# Fitting a nanobody to a phage head-tail adaptor

This site on the phage head-tail adaptor poses a mixed chemical problem: flexible, positively charged arginines lie among hydrophobic side chains and exposed backbone. A binder has to cover the greasy parts while compensating the polar groups for the water it displaces.

Target sequence: MRAGLLTEPVTFKRATITKNEYGQEVTYWENYIITRGNVKYNTGNRAIENQEIINTYTVIFTVRSYHKIDESMRVLYNKRLYRILSINEDRQSTTIIGELINE

Starting nanobody: QVQLVETGGGLVQPGGSLRLSCTASGFTVRDAIMNWVRQAPGKGLEWLSLIFEGDDGTSYADSVKGRFTISRDNAKNTLYLQMNSLQPDDTAVYFCAREDFSFDSESDEEFEHWGQGTQVTVSS

A model of the two together, with the target as the first chain:
Amino acid sequence: MRAGLLTEPVTFKRATITKNEYGQEVTYWENYIITRGNVKYNTGNRAIENQEIINTYTVIFTVRSYHKIDESMRVLYNKRLYRILSINEDRQSTTIIGELINE
Amino acid sequence: QVQLVETGGGLVQPGGSLRLSCTASGFTVRDAIMNWVRQAPGKGLEWLSLIFEGDDGTSYADSVKGRFTISRDNAKNTLYLQMNSLQPDDTAVYFCAREDFSFDSESDEEFEHWGQGTQVTVSS
């Protein structure tokens, strides 16, 4: 049984552009799909604080392939938002590399 | 032995409602991630909704959000799909399925455990 492999709550968010009361365009990130996935933090020599390493902020997400995901979406996990860098679809699962969005 | 049996399908007019039932045996529905999926004639499988184990919530595809509600009755070990505002393009065979994440399966099926399905036809 592999039910425990995809244990982490993972939410995919999709952008909706609307206008506020002043006519300015505002982007809202609404929930698209709430699911479970496997989450692996990209680990290594990231203890050095002065390096500009995107890998310090990347996470690998694995979800079921019947969820249709594209790179314009964002991933919410553990109260943090990730930009999708790449998507690799297999027959039963989809692997997503996410980059932490600062601020 | 895991078994899932869907009931409650039938013919309904556009705008109508139906509630589908999925009775499970061989496992406890509350302890599993359960799905509703459907297959329209000549089309592939479409995921509709899931309910997480315990009290961890539900999720819906865009095509049914706001019209369909997944729920379960733990005392009856039964999963439900309440379908409102039905339209002709909701016509399909509906299946309940347990998520098993069996990536090494020799089967090409999307789910290892699912029922035989129940037909829903939306027509005047």

Nothing was assayed, so all structures and binding effects here are a model's predictions. Numbering is sequential along each chain and follows no antibody scheme.

At the start, the nanobody's CDR2 lay against target strand residues I34 to R36, its framework W47 covered target I33, Y66 and H67, and its CDR3 reached the target loops around L6, R64 and R91. Each mutant was built on the template, meaning the best design so far, and compared with it. Residues belong to the nanobody unless marked as the target's.

## Mutant 1

With L50V + D104T, computed binding went down. L50 in CDR2 had only grazed target I34, T35 and H67, as D104 in CDR3 had grazed target R2. The mutant could not be placed reliably, and those faint contacts did not explain the loss.

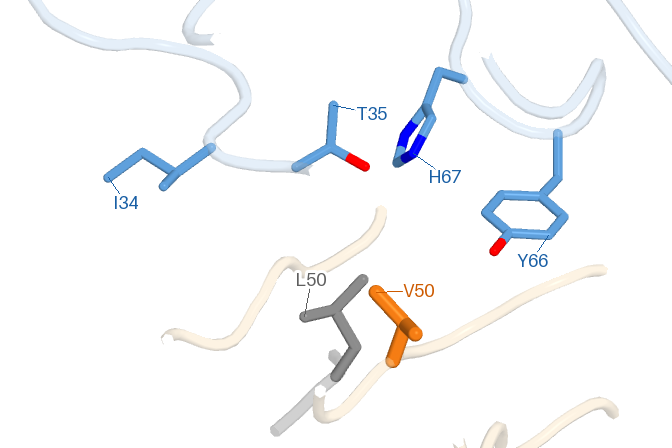
L50V near target I34, T35 and H67, with the old side chain gray, the new one orange and target residues blue. Dashes in these pictures mark polar contacts in a single prediction; only those that persist from model to model count as bonds in the text.

## Mutant 2

F103S + S107D was computed to be strongly unfavorable. In CDR3, F103 had rested on target Q92 and S93, and the S107 backbone had hydrogen-bonded to target R91. No dependable pose emerged, and the effects of losing a ring and adding a charge could not be separated.

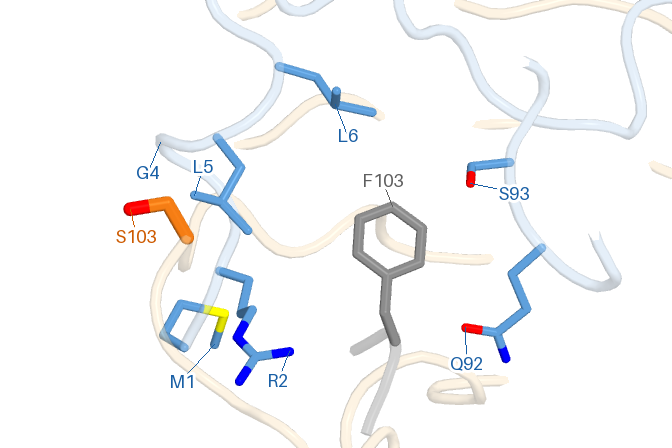
F103S overlaid on the template's pose, near target L6, Q92 and S93.

## Mutant 3

I33D + F52L + E110P sent computed binding up sharply, and this mutant became the template. D33 in CDR1 still lay against target R36 but added a salt bridge, while E53 lost its bridge to that arginine. The smaller L52 in CDR2 kept the packing on target I34, T35 and R36, and L50 settled onto target T35.

In CDR3, P110 retained the backbone hydrogen bond to target R64, giving up glutamate's salt bridge there and its packing on target Y66. An acid beside an arginine was a plausible source of the gain, although no mutation was tested alone.

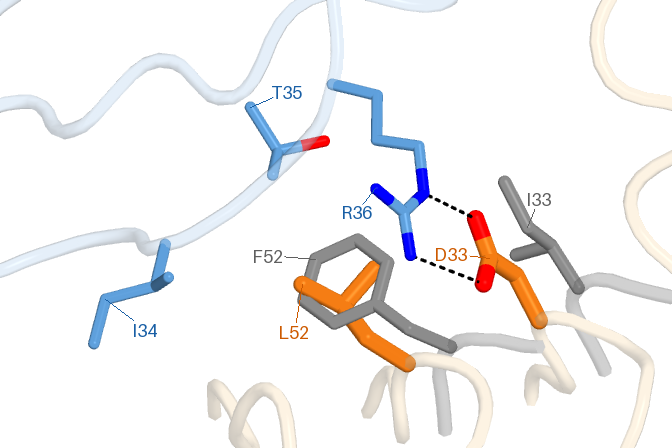
F52L and I33D beside target I34, T35 and R36.

## Mutant 4

Computed binding fell steeply with S59I + F103N + P110N, and no trustworthy pose remained. S59 in CDR2 had touched target I33 and hydrogen-bonded to the backbone of target I34, a bond an isoleucine side chain cannot make. The packing of F103 on target G4, L6, Q92 and S93 and the P110 backbone bond were also at stake.

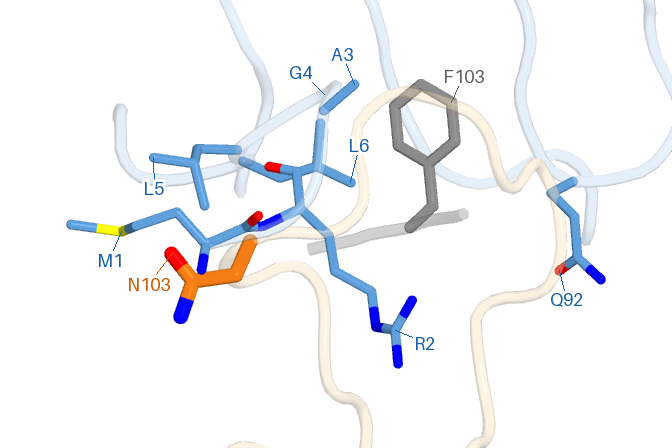
F103N superimposed on the template's pose, near target G4, L6 and Q92.

## Mutant 5

E99I + F103H was predicted to be very unfavorable. E99 in CDR3 had formed a salt bridge with target R64 and a hydrogen bond with target Y66, and isoleucine can supply neither. That may have mattered, but histidine also made position 103 more polar, and the mutant's placement was uncertain.

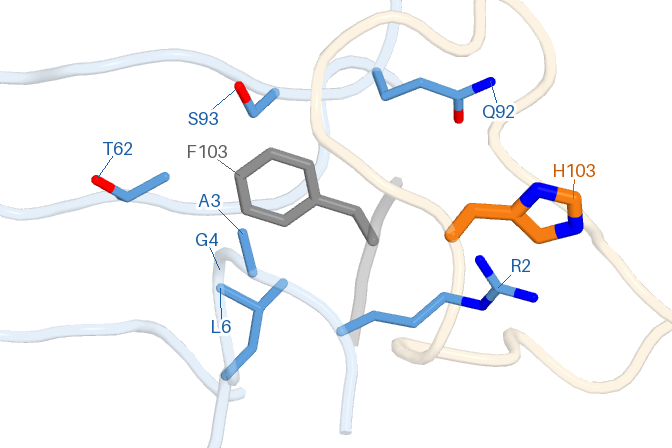
F103H laid over the template's pose, near target G4, L6, Q92 and S93.

## Mutant 6

For S59F + F101E + E106Y, computed binding went far down. F101 in CDR3 had paired its backbone with that of target L6 and leaned on target R36, whereas E106 had only brushed target R91. Losing the S59 hydroxyl or the F101 ring could have been costly, but there was no reliable structure to check.

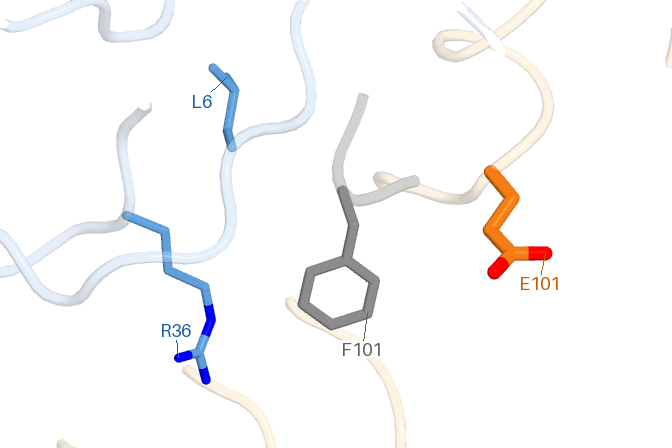
F101E placed on the template's pose, beside target L6 and R36.

## Mutant 7

D33I + L52F + D56N lowered computed binding. Positions 33 and 52 reverted to their starting residues, with F52 covering the same target residues as leucine. I33 and CDR2's N56 lost their predecessors' salt bridges to target R36. E53 regained its own, apparently without making up the difference.

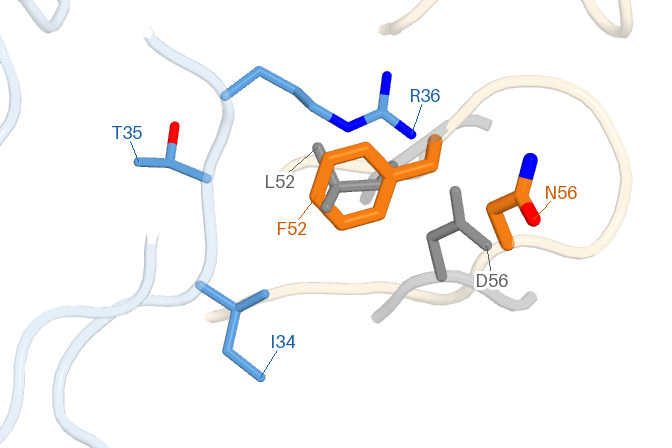
L52F and D56N beside target I34, T35 and R36.

## Mutant 8

F101I + D104H + E109H, all in CDR3, was computed to be unfavorable. I101 kept the backbone pairing with target L6 but packed against target L5 instead of R36. H104 made no lasting contact, and H109 lost a backbone hydrogen bond to target Q92. Target R64 exchanged the P110 backbone for those of D100 and S102, suggesting that the loop had shifted.

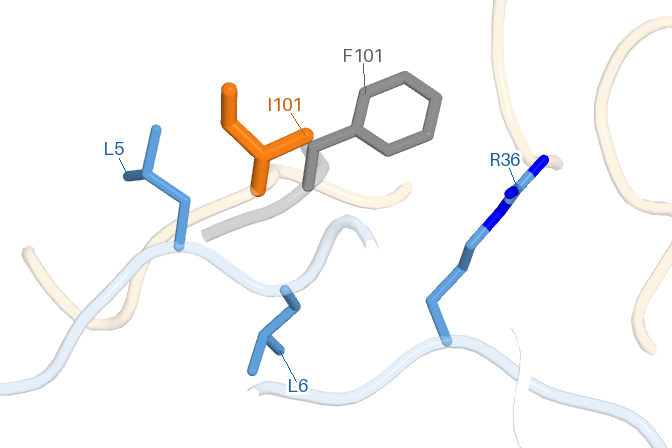
F101I near target L5, L6 and R36.

## Mutant 9

D56K + F103M + P110Q left computed binding about unchanged, so the template stayed. K56 put a positive charge near target R36, which picked up E53 as a partner, and M103 made only glancing contacts. Q110 hydrogen-bonded to target S65 and the backbone of target R91. Gains may have offset losses; in this combination, neither D56 nor F103 was indispensable.

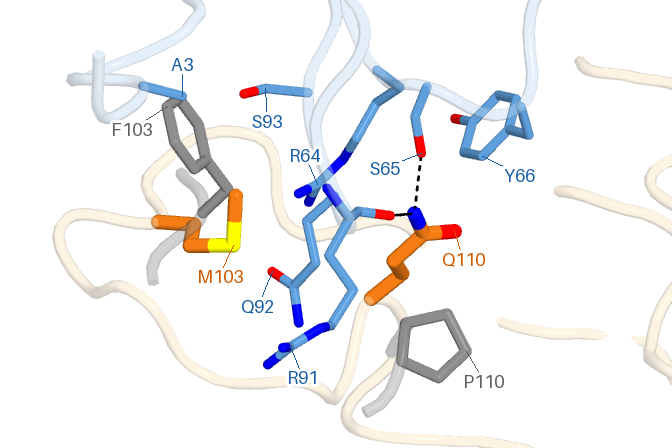
F103M and P110Q among target R64, S65, R91 and Q92.

## Mutant 10

With L50F + E99D + D108E, computed binding dropped heavily. D99 preserved glutamate's contacts with target R64 and Y66, but the longer E108 in CDR3 lost the salt bridge to target R91. F50 reached target I34 as well as T35, while W47, L52 and D56 lost contacts with target I33, T35 and R36, respectively. The bulkier ring may have crowded its neighbors off the strand.

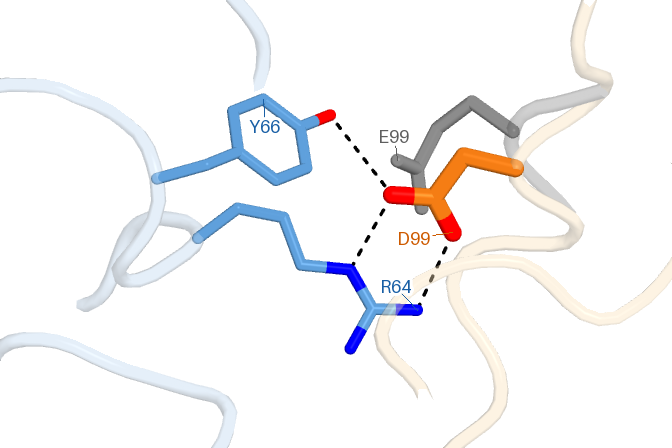
E99D beside target R64 and Y66.

## Mutant 11

T58W + D104Y was computed to be highly unfavorable. W58 in CDR2 skimmed target I34, as threonine had. Y104 gained packing on target R2 and a backbone hydrogen bond to target Q92, while W47 lost its packing on target I33. These changes did not readily explain so large a drop.

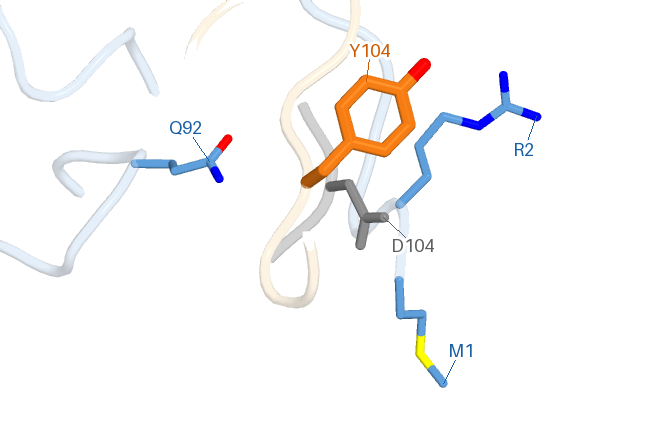
D104Y near target M1, R2 and Q92.

## Mutant 12

With F103G + E106D, computed binding went up, and both mutations joined the template. G103 gave up the ring's packing and merely brushed target L5, while the D106 backbone hydrogen-bonded to target R91. Elsewhere, D33 gained a salt bridge to target R2, and F101 gained backbone pairing with target L5 and packing on target R64.

Glycine may have let CDR3 settle in a way that serine, asparagine, histidine and methionine did not. Every substitution at 103 came with other mutations, however, so this remained an inference.

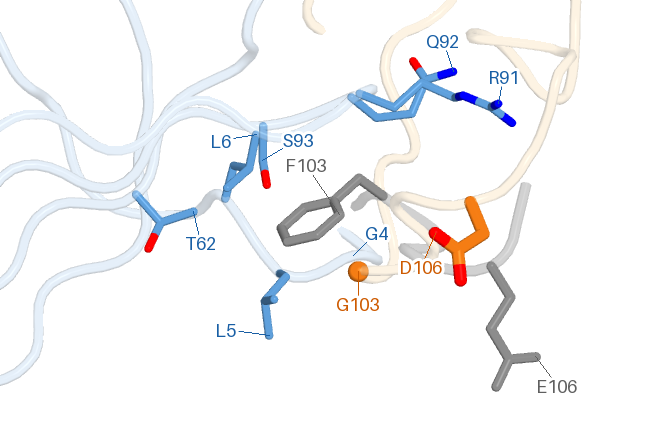
F103G and E106D near target L5, L6, R91 and Q92.

## Mutant 13

T58R + S102A took computed binding down. R58 found no stable partner, and A102 in CDR3 grazed target L5 just as serine had. The neighboring F101 lost its backbone bond to target L5, which suggested an indirect cost through loop shape.

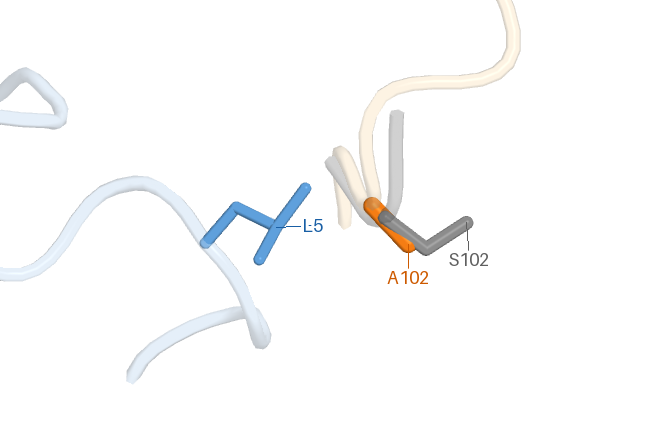
S102A beside target L5.

## Mutant 14

N35D + S105G was predicted to be unfavorable. D35 in CDR1 kept asparagine's hydrogen bond to target Y66, and position 105 in CDR3 still hardly reached target Q92. The cost perhaps lay elsewhere: D33 lost its bridge to target R2, E99 its packing on target R64, and F101 traded target S93 for R36.

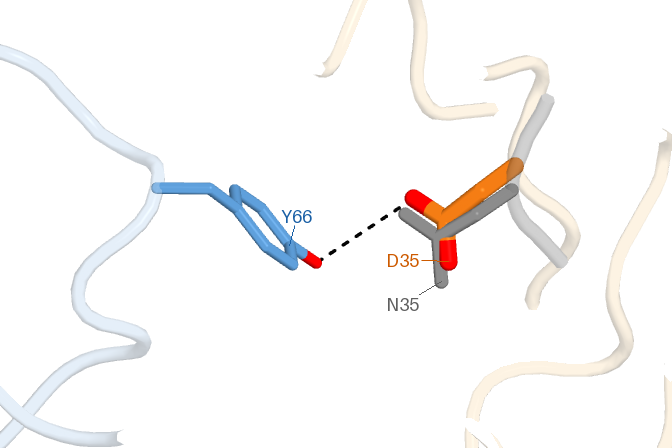
N35D beside target Y66.

## Mutant 15

Computed binding declined with E109S + P110Y. S109 lost a marginal contact with target Q92. In place of proline's backbone bond, Y110 spread over target R64, Y66 and Q92 and hydrogen-bonded to target S65 and the target R91 backbone. These richer contacts did not account for the outcome.

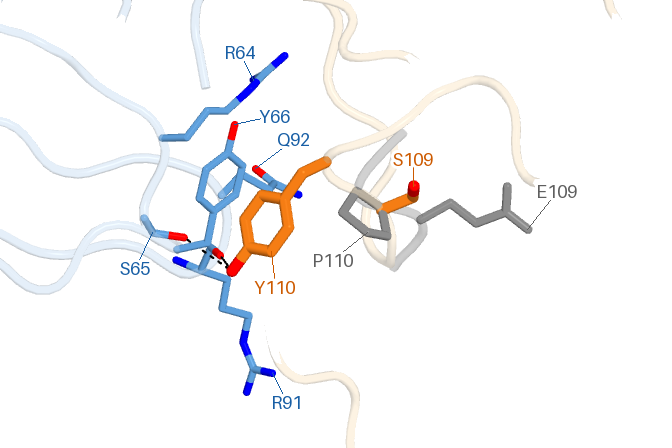
P110Y and E109S among target R64, S65, Y66, R91 and Q92.

## Mutant 16

N35V + D56R + E99P was computed to be unfavorable. V35 and P99 gave up the hydrogen bonds to target Y66, and P99 also lost the salt bridge to target R64. R56 faced the like charge of target R36, although E53 stepped in again. The links from D33 to target R2 and from F101 to the target L5 backbone also vanished, so a weakened polar network was a plausible cause.

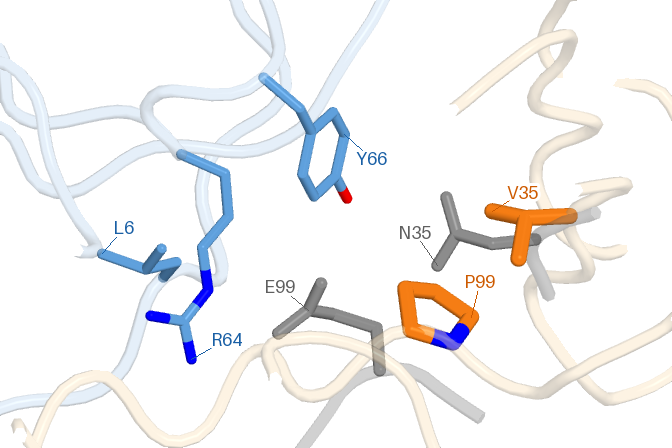
E99P and N35V near target L6, R64 and Y66.

## Mutant 17

D33R + L52I drove computed binding sharply down and left no credible pose. D33 had bridged target R2 and R36, so an arginine there would probably be repelled. Branched isoleucine might also have disturbed leucine's fit on target I34 and T35.

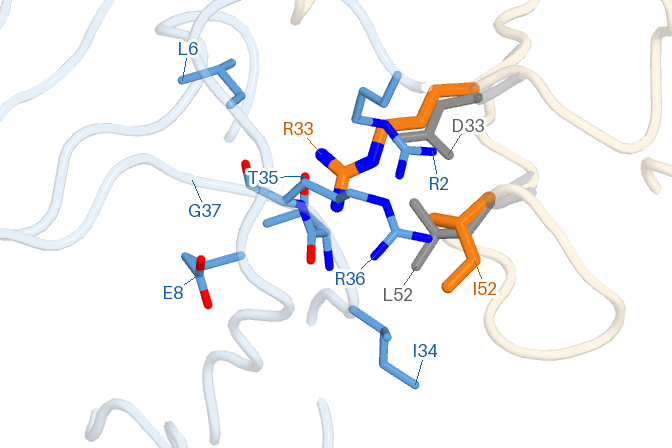
D33R and L52I overlaid on the template's pose, near target R2, I34, T35 and R36.

## What the predictions favor

The best design was mutant 12, carrying I33D + F52L + F103G + E106D + E110P relative to the start. Its computed binding was far higher than the starting nanobody's, and its interface was predicted with confidence.

Final sequence: QVQLVETGGGLVQPGGSLRLSCTASGFTVRDADMNWVRQAPGKGLEWLSLILEGDDGTSYADSVKGRFTISRDNAKNTLYLQMNSLQPDDTAVYFCAREDFSGDSDSDEPFEHWGQGTQVTVSS

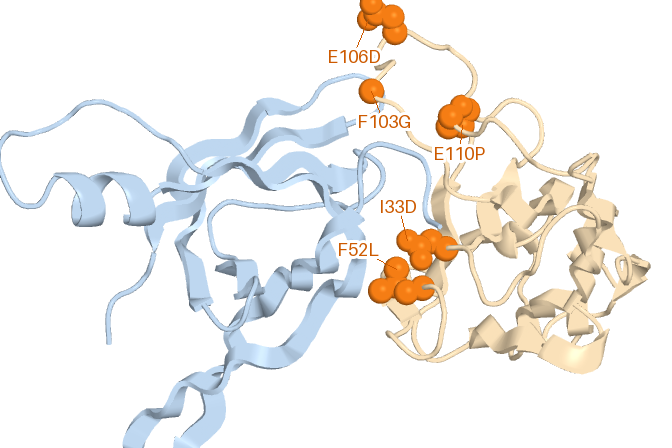
The final complex, with the target pale blue, the nanobody pale orange and side chains that differ from the start as orange spheres.

The predictions favor acids placed against the target's arginines: D33 between target R2 and R36, E99 at target R64 and D108 at target R91. D56 also paired with target R36, though it was replaceable in one combination, and the bridge from D62 to target R14 went untested.

Along the target strand, they favor moderately sized hydrophobic residues at 50 and 52 beside W47, with a small hydroxyl at 59 for the backbone of target I34. Target Y66 took hydrogen bonds from N35 and E99 and packing from W47 and F111. In CDR3, the preferred combination had an aromatic F101, glycine at 103, and backbone hydrogen bonds from 101, 106, 107 and 110.

Because mutations always came in groups, the warnings are tentative: avoid a positive charge at 33, a nonpolar residue at 99, and extra bulk at 50, 58 or 59. Extra contacts alone were a poor guide, since tyrosines at 104 and 110 added them in mutants whose computed binding went down.